Nanobody designs against general secretion pathway protein H

The site considered here posed a problem of mixed chemistry. It lay mostly on β-strands, with acidic, basic and nonpolar side chains close together, so a binder had to cover it without stripping water from charges it could not partner. The target was general secretion pathway protein H from Chromatiaceae, or possibly one domain of it, and the binder was a 121-residue nanobody. All structures and effects on binding came from computed models of the complex, not from measurements.

Target sequence: MSASQLSEEYTYATSLAESKLATIGTETLYLEGVNEGEFDEKYHWRTTVILYEQLDPTQGLNGGVNNQAGLIPVLYKIKVEVFWKSTYKKRIVTLNTFRLGSI

Starting nanobody: QVQLVETGGGLVQPGGSLRLSCTASGFTLSFFDMNWVRQAPGKGLEWLSSIDDDDGSTTYADSVKGRFTISRDNAKNTLYLQMNSLQPDDTAVYFCARQKWDYDYDRFDYWGQGTQVTVSS

In silico complex, binder last:
Amino acid sequence: MSASQLSEEYTYATSLAESKLATIGTETLYLEGVNEGEFDEKYHWRTTVILYEQLDPTQGLNGGVNNQAGLIPVLYKIKVEVFWKSTYKKRIVTLNTFRLGSI
Amino acid sequence: QVQLVETGGGLVQPGGSLRLSCTASGFTLSFFDMNWVRQAPGKGLEWLSSIDDDDGSTTYADSVKGRFTISRDNAKNTLYLQMNSLQPDDTAVYFCARQKWDYDYDRFDYWGQGTQVTVSS
């Protein structure tokens, strides 16, 4: 495999990972856990969603919660992995991010 | 969701045979190296066999070589272990396990619940 072909695979896998990340939390509630799937016969994905921190709604000057009534603000940690096999070895790219949500 | 379910365990007499099945859901079984592992009562885990994701080549632990055969049916997304000439020392819980994509010492990322095999007269 040439260096240019490997670079193209990583660029594509990164774009797949970004696209997968964009779908999390848009169509369903955040659910803690690990999920896997396939984009095609070559590229596979795995997502990990963890409730990272439950934010204190009472923090602030006037009990200053920037929180809607009855909801607790939380910080989710999200990991998206895209993995594939090339001629020479198994490859992976990983994106990590945090997102605000509520419970 | 990734799930592995083993079936086919049971009680068998010494010298007998059993075929274990492991049905995979949530992933394509032939995309990953798949393995059989067992745990005898009071002992650690023992790797038994692997089947390669590319060409289906197989490897075996010396303790089972010649008696056990790993195979898969891609259409049914199912892994098999044919066990012949069973002996009392083969008594264990048998697990199928999926090999991690980028492993070092933690070789497997998903396991089935296991199926009990008991070899006794």
């Amino acid at each position: 495999m040439s260096a240019s072909q490997l670079s193209e695979e990583y660029t594509y896998a990164t774009s797949l990972a970004e696209s997968k990340l964009a779908t999390i939390g848009t169509e369903t509630l955040y659910l803690e856990g690990v999920n896997e799937g396939e984009f095609d016969e070559k590229y596979h994905w795995r997502t990990t969603v963890i409730l990272y921190e439950q934010l204190d709604p009472t923090q602030g000057l006037n009990g200053g919660v920037n929180n809607q009534a009855g909801l607790i603000p939380v910080l989710y940690k999200i990991k998206v992995e895209v993995f594939w096999k090339s001629t020479y070895k198994k490859r992976i790219v990983t994106l990590n991010t945090f997102r605000l949500g509520s419970i | 969701q990734v799930q592995l379910v083993e079936t086919g365990g049971g009680l068998v007499q010494p010298g007998g045979s059993l075929r274990l099945s492991c049905t995979a859901s949530g992933f394509t079984l032939s995309f990953f190296d798949m393995n059989w592992v067992r745990q005898a009562p009071g002992k650690g885990l023992e790797w038994l066999s692997s089947i390669d994701d590319d060409d289906g080549s197989t490897t075996y632990a010396d303790s089972v070589k010649g008696r056990f055969t790993i195979s898969r049916d891609n259409a049914k997304n199912t892994l098999y272990l044919q066990m012949n000439s069973l002996q009392p020392d083969d008594t264990a819980v048998y697990f199928c396990a999926r090999q991690k994509w980028d492993y070092d010492y933690d070789r497997f990322d998903y396991w089935g619940q296991g199926t009990q095999v008991t070899v006794s007269s």

Each design was made from the working design, the best so far, and compared with it. Numbering ran sequentially along each chain and did not follow an antibody scheme. Residues below belong to the nanobody unless identified as the target's.

Design 1 combined D52N in CDR2 with D106S and R107Y in CDR3. The starting nanobody could not be placed reliably on the target, so the old residues had no assignable contacts. The result was a predicted loss. The variant's placement was also uncertain, leaving no structural explanation, and the starting sequence remained the working design.

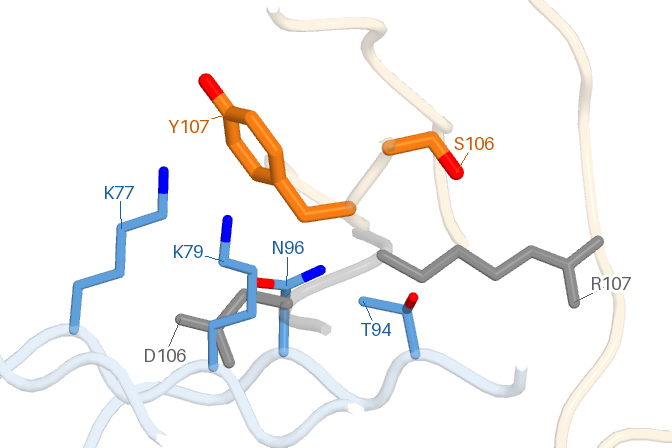
R107Y and D106S with target Lys77, Lys79, Thr94 and Asn96, the old binder laid onto the new pose, with old side chains gray, new ones orange and target residues blue. Dashes in these pictures mark polar contacts in a single prediction; the text goes by what most predictions agree on, which may be fewer bonds.

Design 2 made D53G in CDR2 and Y103D in CDR3, again at positions without known partners. Predicted affinity increased, and this became the working design. The nanobody now had a defined position, with Gly53 grazing target Lys85 and Asp103 making no consistent contact. Glycine may have let CDR2 bend so that neighbouring Asp54 could pair with that lysine, but the effects of the two replacements could not be separated.

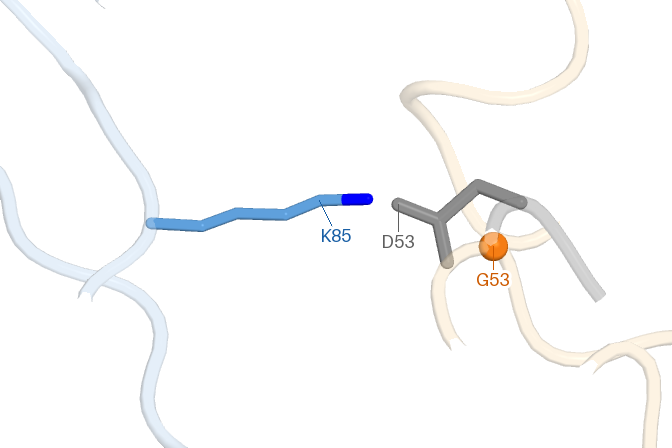
D53G with target Lys85.

Design 3 carried T28V in CDR1 and D54S in CDR2. Thr28 had hydrogen-bonded to target Glu38, while Asp54 had rested against target Lys85 and formed a salt bridge with it. The pair was predicted to be harmful and was dropped. No dependable complex emerged. Valine lacks threonine's hydroxyl and serine lacks aspartate's charge, so either could have removed a polar anchor.

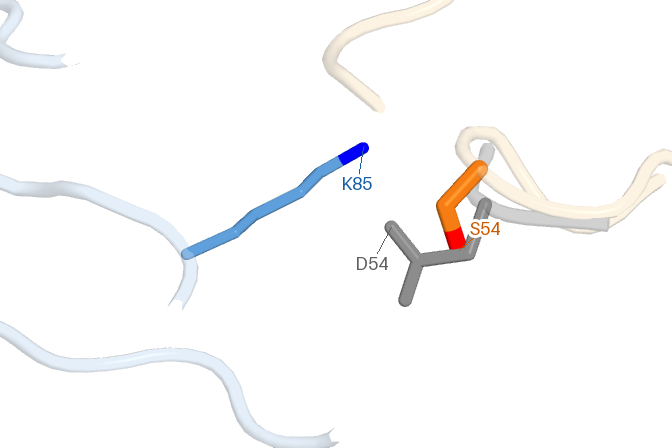
D54S with target Lys85, the variant laid onto the earlier design's pose.

Design 4 introduced D33S, D54S and Y110N, one in each CDR. Asp33 and Asp54 had formed salt bridges with target Lys90 and Lys85 respectively, and Tyr110 had brushed target Val34 and Glu36. Predicted affinity decreased, so the working design stayed as it was. The binding position became uncertain, plausibly because both lysines had lost an acidic partner.

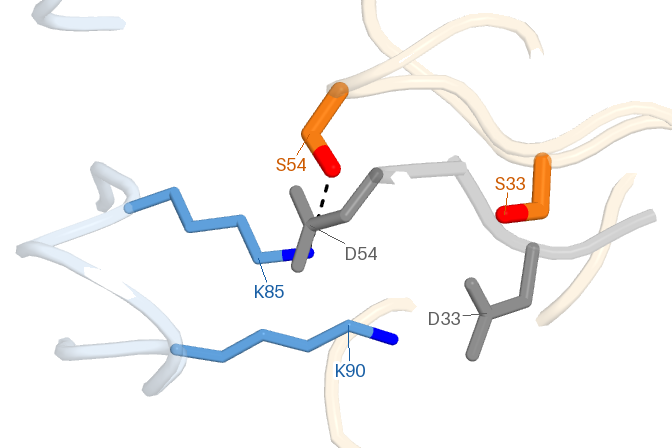
D54S and D33S with target Lys85 and Lys90.

Design 5 paired D33Q with W101Y. Asp33 had bridged to target Lys90. Trp101, in CDR3, had lain against target Phe83, Trp84, Lys85, Lys90 and Ile92 and hydrogen-bonded to the backbone of target Arg91. A predicted loss followed, and neither replacement was kept. The model gave no trustworthy new contacts, but glutamine cannot form a salt bridge, and tyrosine probably could not reproduce the indole's breadth or the position of its NH.

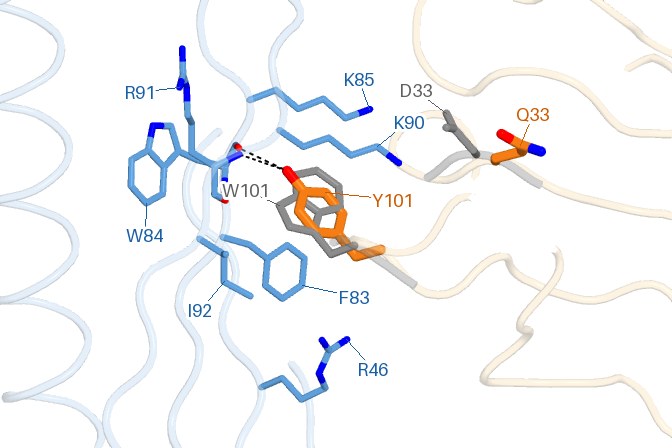
W101Y and D33Q with target residues including Phe83, Lys85, Lys90 and Arg91.

Design 6 brought F27L and S30D into CDR1 and K100M into CDR3. Ser30 had lightly touched target Lys85, while Phe27 and Lys100 had no lasting partners on the target. The set was predicted to be helpful and was carried forward. Leu27 just reached target Glu36, Met100 just reached target Lys90, and Asp30 made no regular contact. Tyr110 gained hydrogen bonds to target Glu36 and Arg46, while Thr28 lost its bond to target Glu38, Phe32 left target Phe83 and Trp101 left target Ile92. Making the loops less positive may have suited this lysine-bearing surface.

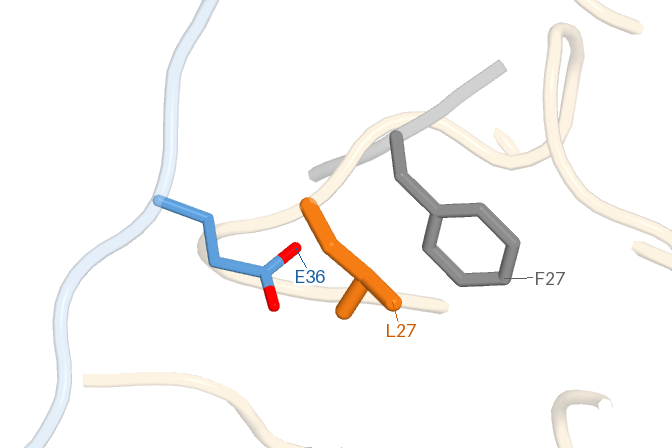
F27L with target Glu36.

Design 7 tested F31S and W101E. Phe31, in CDR1, had packed against target His44 and Phe83. Trp101 had covered target Phe83, Trp84, Lys85 and Lys90 and still bonded to the backbone of target Arg91. Predicted affinity fell sharply, and the design was discarded. The nanobody no longer settled in a clear position, probably because neither serine nor glutamate could replace a broad aromatic face, even with lysines available to the glutamate.

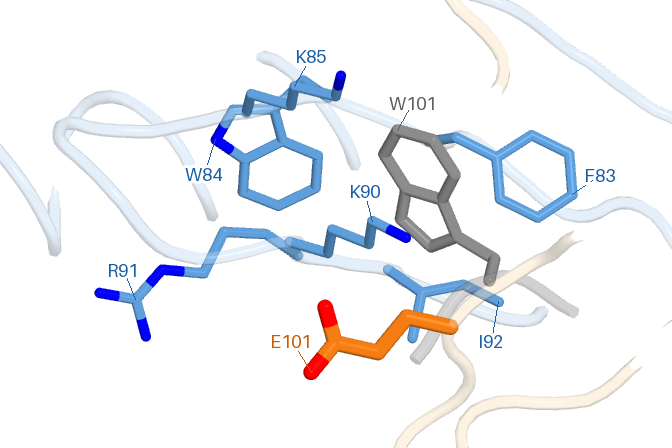
W101E with target Phe83, Trp84, Lys85, Lys90, Arg91 and Ile92, the variant laid onto the earlier design's pose.

Design 8 consisted of L27F, G53A and D54E. Leu27 had grazed target Glu36, Gly53 by now had no steady contact, and Asp54 had held target Lys85. The predicted loss was large, and none was retained. There was no reliable complex to inspect. Alanine may have restricted the CDR2 turn while the longer glutamate displaced its charge.

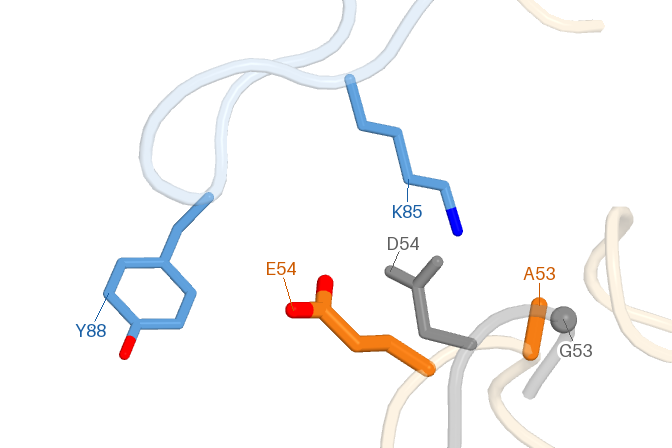
D54E and G53A with target Lys85 and Tyr88.

Design 9 repeated L27F and D54E, this time with D52N, at a position with no consistent target contact. These replacements were predicted to be harmful and were set aside. Glu54 lay against target Tyr88 instead of pairing with target Lys85, Phe27 skimmed target Glu36, and Asn52 found no partner. Phe32 and Trp101 regained their lost packing, but Tyr110 lost its hydrogen bonds. The missing salt bridge suggested that length mattered at position 54 as well as charge, although D54E was not tested alone.

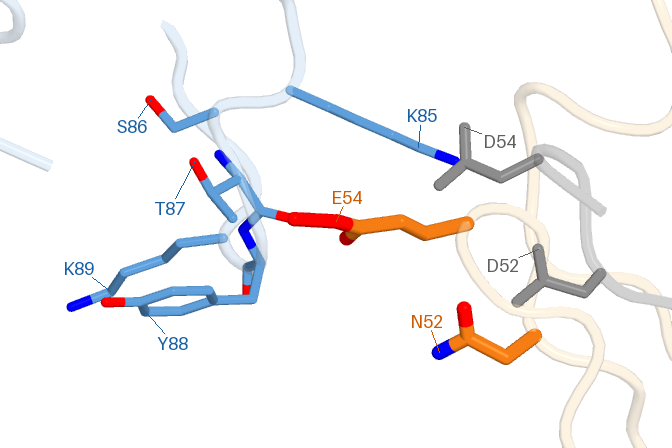
D54E and D52N with target Lys85, Ser86, Thr87, Tyr88 and Lys89.

Design 10 altered CDR3 with D103R and R107Y. Asp103 had made glancing contact with target Lys89 and Lys90, and Arg107 had no stable contact. This gave a predicted gain and a new working design. Tyr107 hydrogen-bonded to target Arg46, while Arg103 only brushed target Lys89 and Ile92. New packing joined Met100 to target Arg46, Phe31 to target Lys85 and Phe32 to target Phe83, although Trp101 left target Trp84 and Tyr110 lost its hydrogen bonds. A neutral tyrosine was probably a better neighbour for the target's arginine than another positive charge.

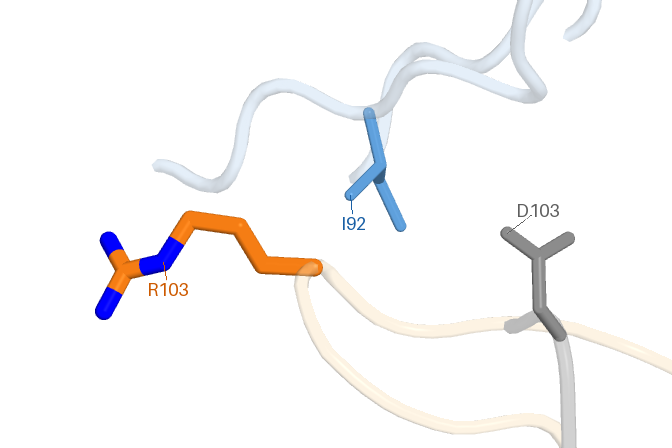
D103R with target Ile92, the old binder laid onto the new pose.

Design 11 made L29F in CDR1 and Q99E in CDR3, where neither old residue had engaged the target consistently. Predicted affinity rose, and both were kept. Glu99 formed a salt bridge with target Lys90, while Phe29 remained without a target partner. The Thr28 backbone gained a hydrogen bond to target Glu36, and Asp109 no longer crowded that like charge. Better charge pairing, a shift in CDR1, or both could have been responsible.

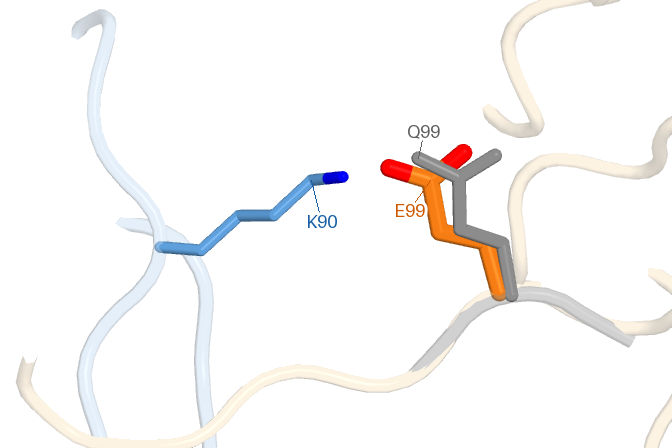
Q99E with target Lys90.

Design 12 combined F31L and E99K. Phe31 had sat against target His44, Phe83 and Lys85, with its backbone hydrogen-bonded to that lysine, and Glu99 had paired with target Lys90. The combination was predicted to be very harmful and went no further. The binding arrangement was unresolved. Leucine probably filled the flat ring's place poorly, and Lys99 would have turned an attraction into a repulsion.

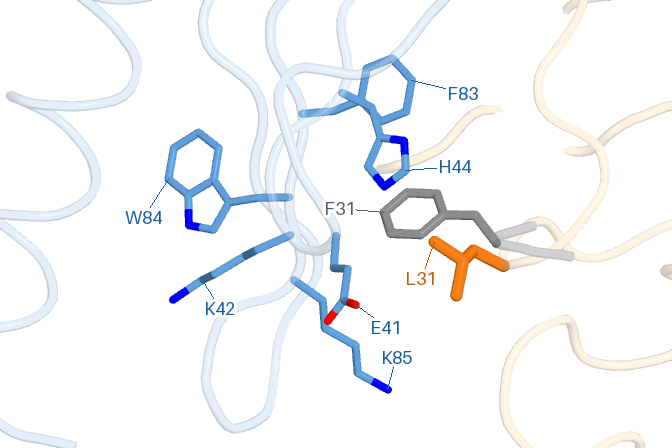
F31L with target residues including His44, Phe83 and Lys85.

Design 13 carried F31Q, E99D and W101Q. The rings of Phe31 and Trp101 had shared target Phe83 and Lys85, and Glu99 had bridged to target Lys90. Predicted affinity decreased steeply, leaving the working design unchanged. No credible placement was found. Exchanging both rings for flexible amides seemed the likeliest cause, though the shorter acid at position 99 may have contributed.

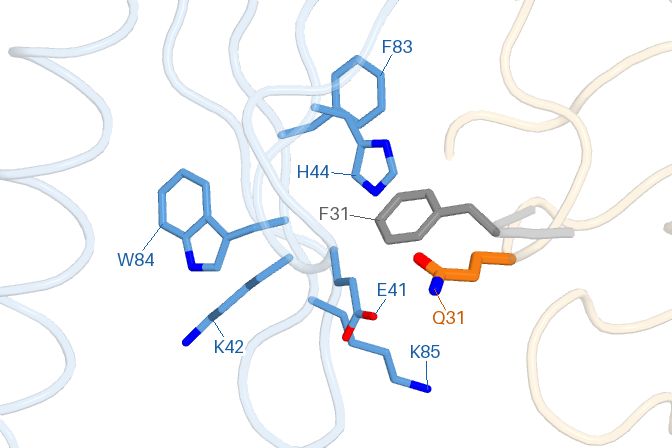
F31Q with target residues including His44, Phe83 and Lys85.

Design 14 placed R98A and Y110F at the two ends of CDR3. Arg98 had formed a salt bridge with target Glu36 while lying near the like charge of target Arg46. Tyr110 had only skimmed target Val34 and Glu36. A large predicted loss ruled the pair out. The complex became uncertain, which suggested that the salt bridge was worth more than relief from the repulsion, although the missing hydroxyl or a change in loop support could also have mattered.

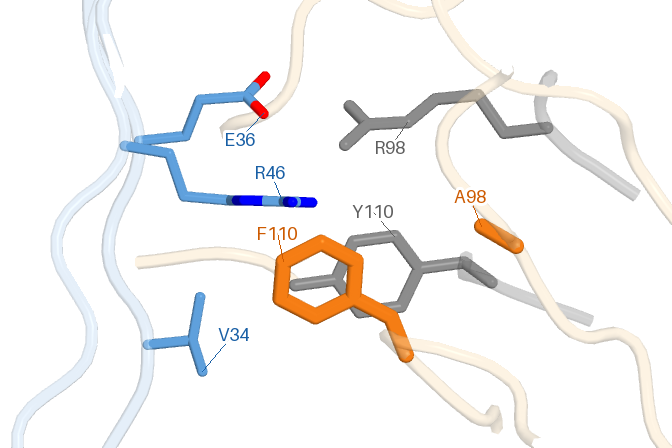
Y110F and R98A with target Val34, Glu36 and Arg46.

Design 15 tested D33H with W101I. Asp33 had paired with target Lys90, and Trp101 had spanned target Phe83, Lys85, Lys90 and Ile92 while bonding to the backbone of target Arg91. The replacements were predicted to be strongly harmful and were not kept. His33 scarcely reached target Lys90, and Ile101 packed against target Lys90, Arg91 and Ile92 without the hydrogen bond. Phe31 switched its backbone bond from target Lys85 to target Lys90, which now paired with Asp52 instead of Glu99. The nanobody appeared to have slid into a poorer fit.

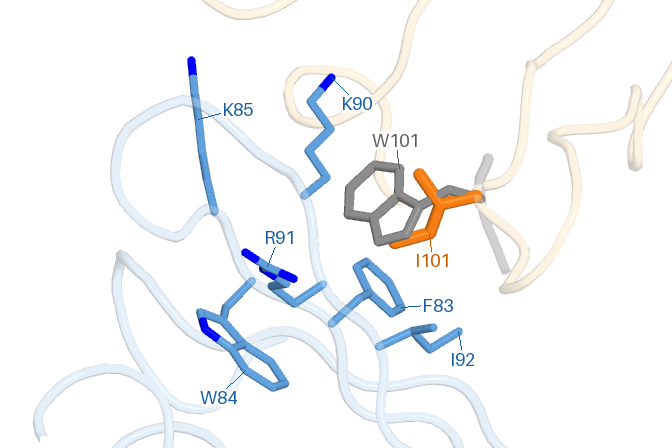
W101I with target Phe83, Trp84, Lys85, Lys90, Arg91 and Ile92.

Design 16 introduced F31Y, D52N and D106S. Phe31 had rested on target His44, Phe83 and Lys85, Asp52 had no regular contact, and Asp106 had grazed target Lys90. The outcome was a predicted gain, and all three entered the working design. Tyr31 kept the ring packing and the backbone bond, and added hydrogen bonds to the backbones of target Lys42 and Lys85. Asn52 and Ser106 had no steady partners, and Glu99 lost its salt bridge. The added hydroxyl was the most visible explanation, though its effect was not isolated.

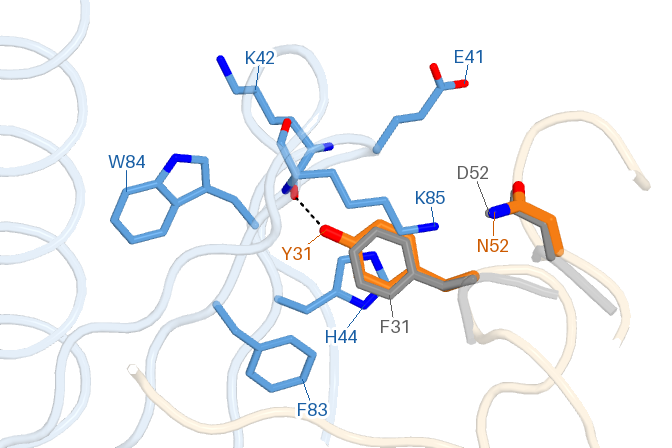
F31Y and D52N with target residues including Lys42, His44, Phe83 and Lys85.

Design 17 made Y31F, M100F and R103D. Tyr31 had supplied those bonds to the target backbone, Met100 had lain against target Arg46 and Phe83, and Arg103 had brushed target Ile92. Predicted affinity dropped greatly, and the set was discarded. Phe31 still packed, Phe100 additionally reached target Ile92, and Asp103 stayed marginal. However, the hydroxyl's bonds were gone, Trp101 left target Lys85, and Asp109 approached the like charge of target Glu36. The extra packing apparently did not make up for these changes.

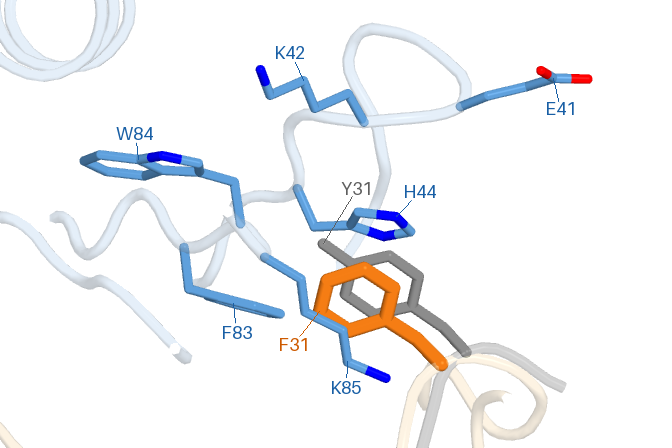
Y31F with target residues including Lys42, His44, Phe83 and Lys85.

Design 18 combined Y31N, D54E and W101Y. All three old residues had packed against target Lys85, and both rings had also covered target Phe83 and bonded to the target backbone. The predicted loss was large, and the working design stood. The variant could not be positioned with confidence, perhaps because the fit around that lysine was disturbed from all three CDRs at once.

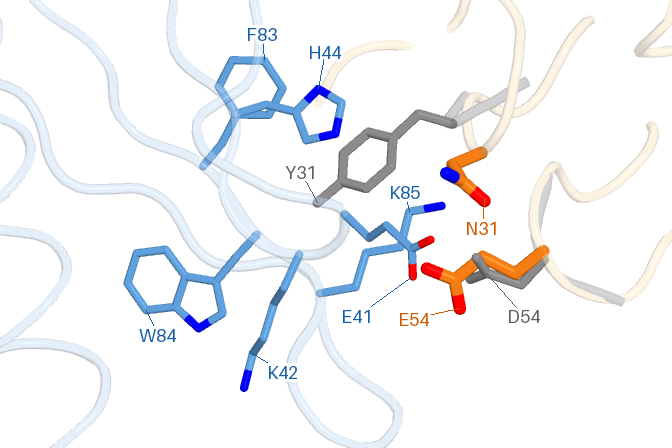
Y31N and D54E with target residues including Lys42, His44, Phe83 and Lys85, the variant laid onto the earlier design's pose.

Design 16 was the best overall, with a confidently modelled interface and a large predicted gain over the start. It carried F27L, L29F, S30D, F31Y, D52N, D53G, Q99E, K100M, Y103R, D106S and R107Y. These included all three replacements of design 1, which suggested that their value depended on the surrounding sequence.

Final nanobody: QVQLVETGGGLVQPGGSLRLSCTASGLTFDYFDMNWVRQAPGKGLEWLSSINGDDGSTTYADSVKGRFTISRDNAKNTLYLQMNSLQPDDTAVYFCAREMWDRDYSYFDYWGQGTQVTVSS

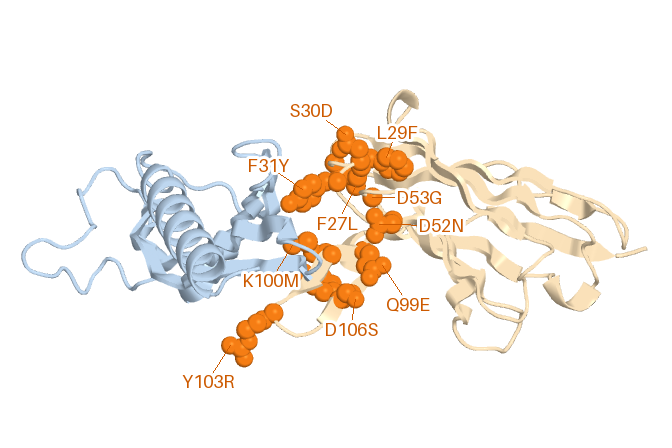
The whole final complex, with the target pale blue, the binder pale orange and side chains that differ from the start as orange spheres.

The predictions favored an aromatic centre over target Phe83 and Lys85, built from rings that could also hydrogen-bond to the target backbone. Tyrosine at position 31 and tryptophan at 101 did both, with Phe32 and Met100 adding packing. Around that centre they favored matched polar partners: Asp33 for target Lys90, Asp54 for target Lys85, Arg98 for target Glu36, and Tyr107 and Asp109 for target Arg46.

Because replacements always came in groups, the preference at any single position remained an inference. The predictions nevertheless favored keeping glycine at 53 and avoiding a nonaromatic residue at 31, a smaller side chain at 101, loss of the charge at 33, 54 or 98, a longer acid at 54, and lysine at 99.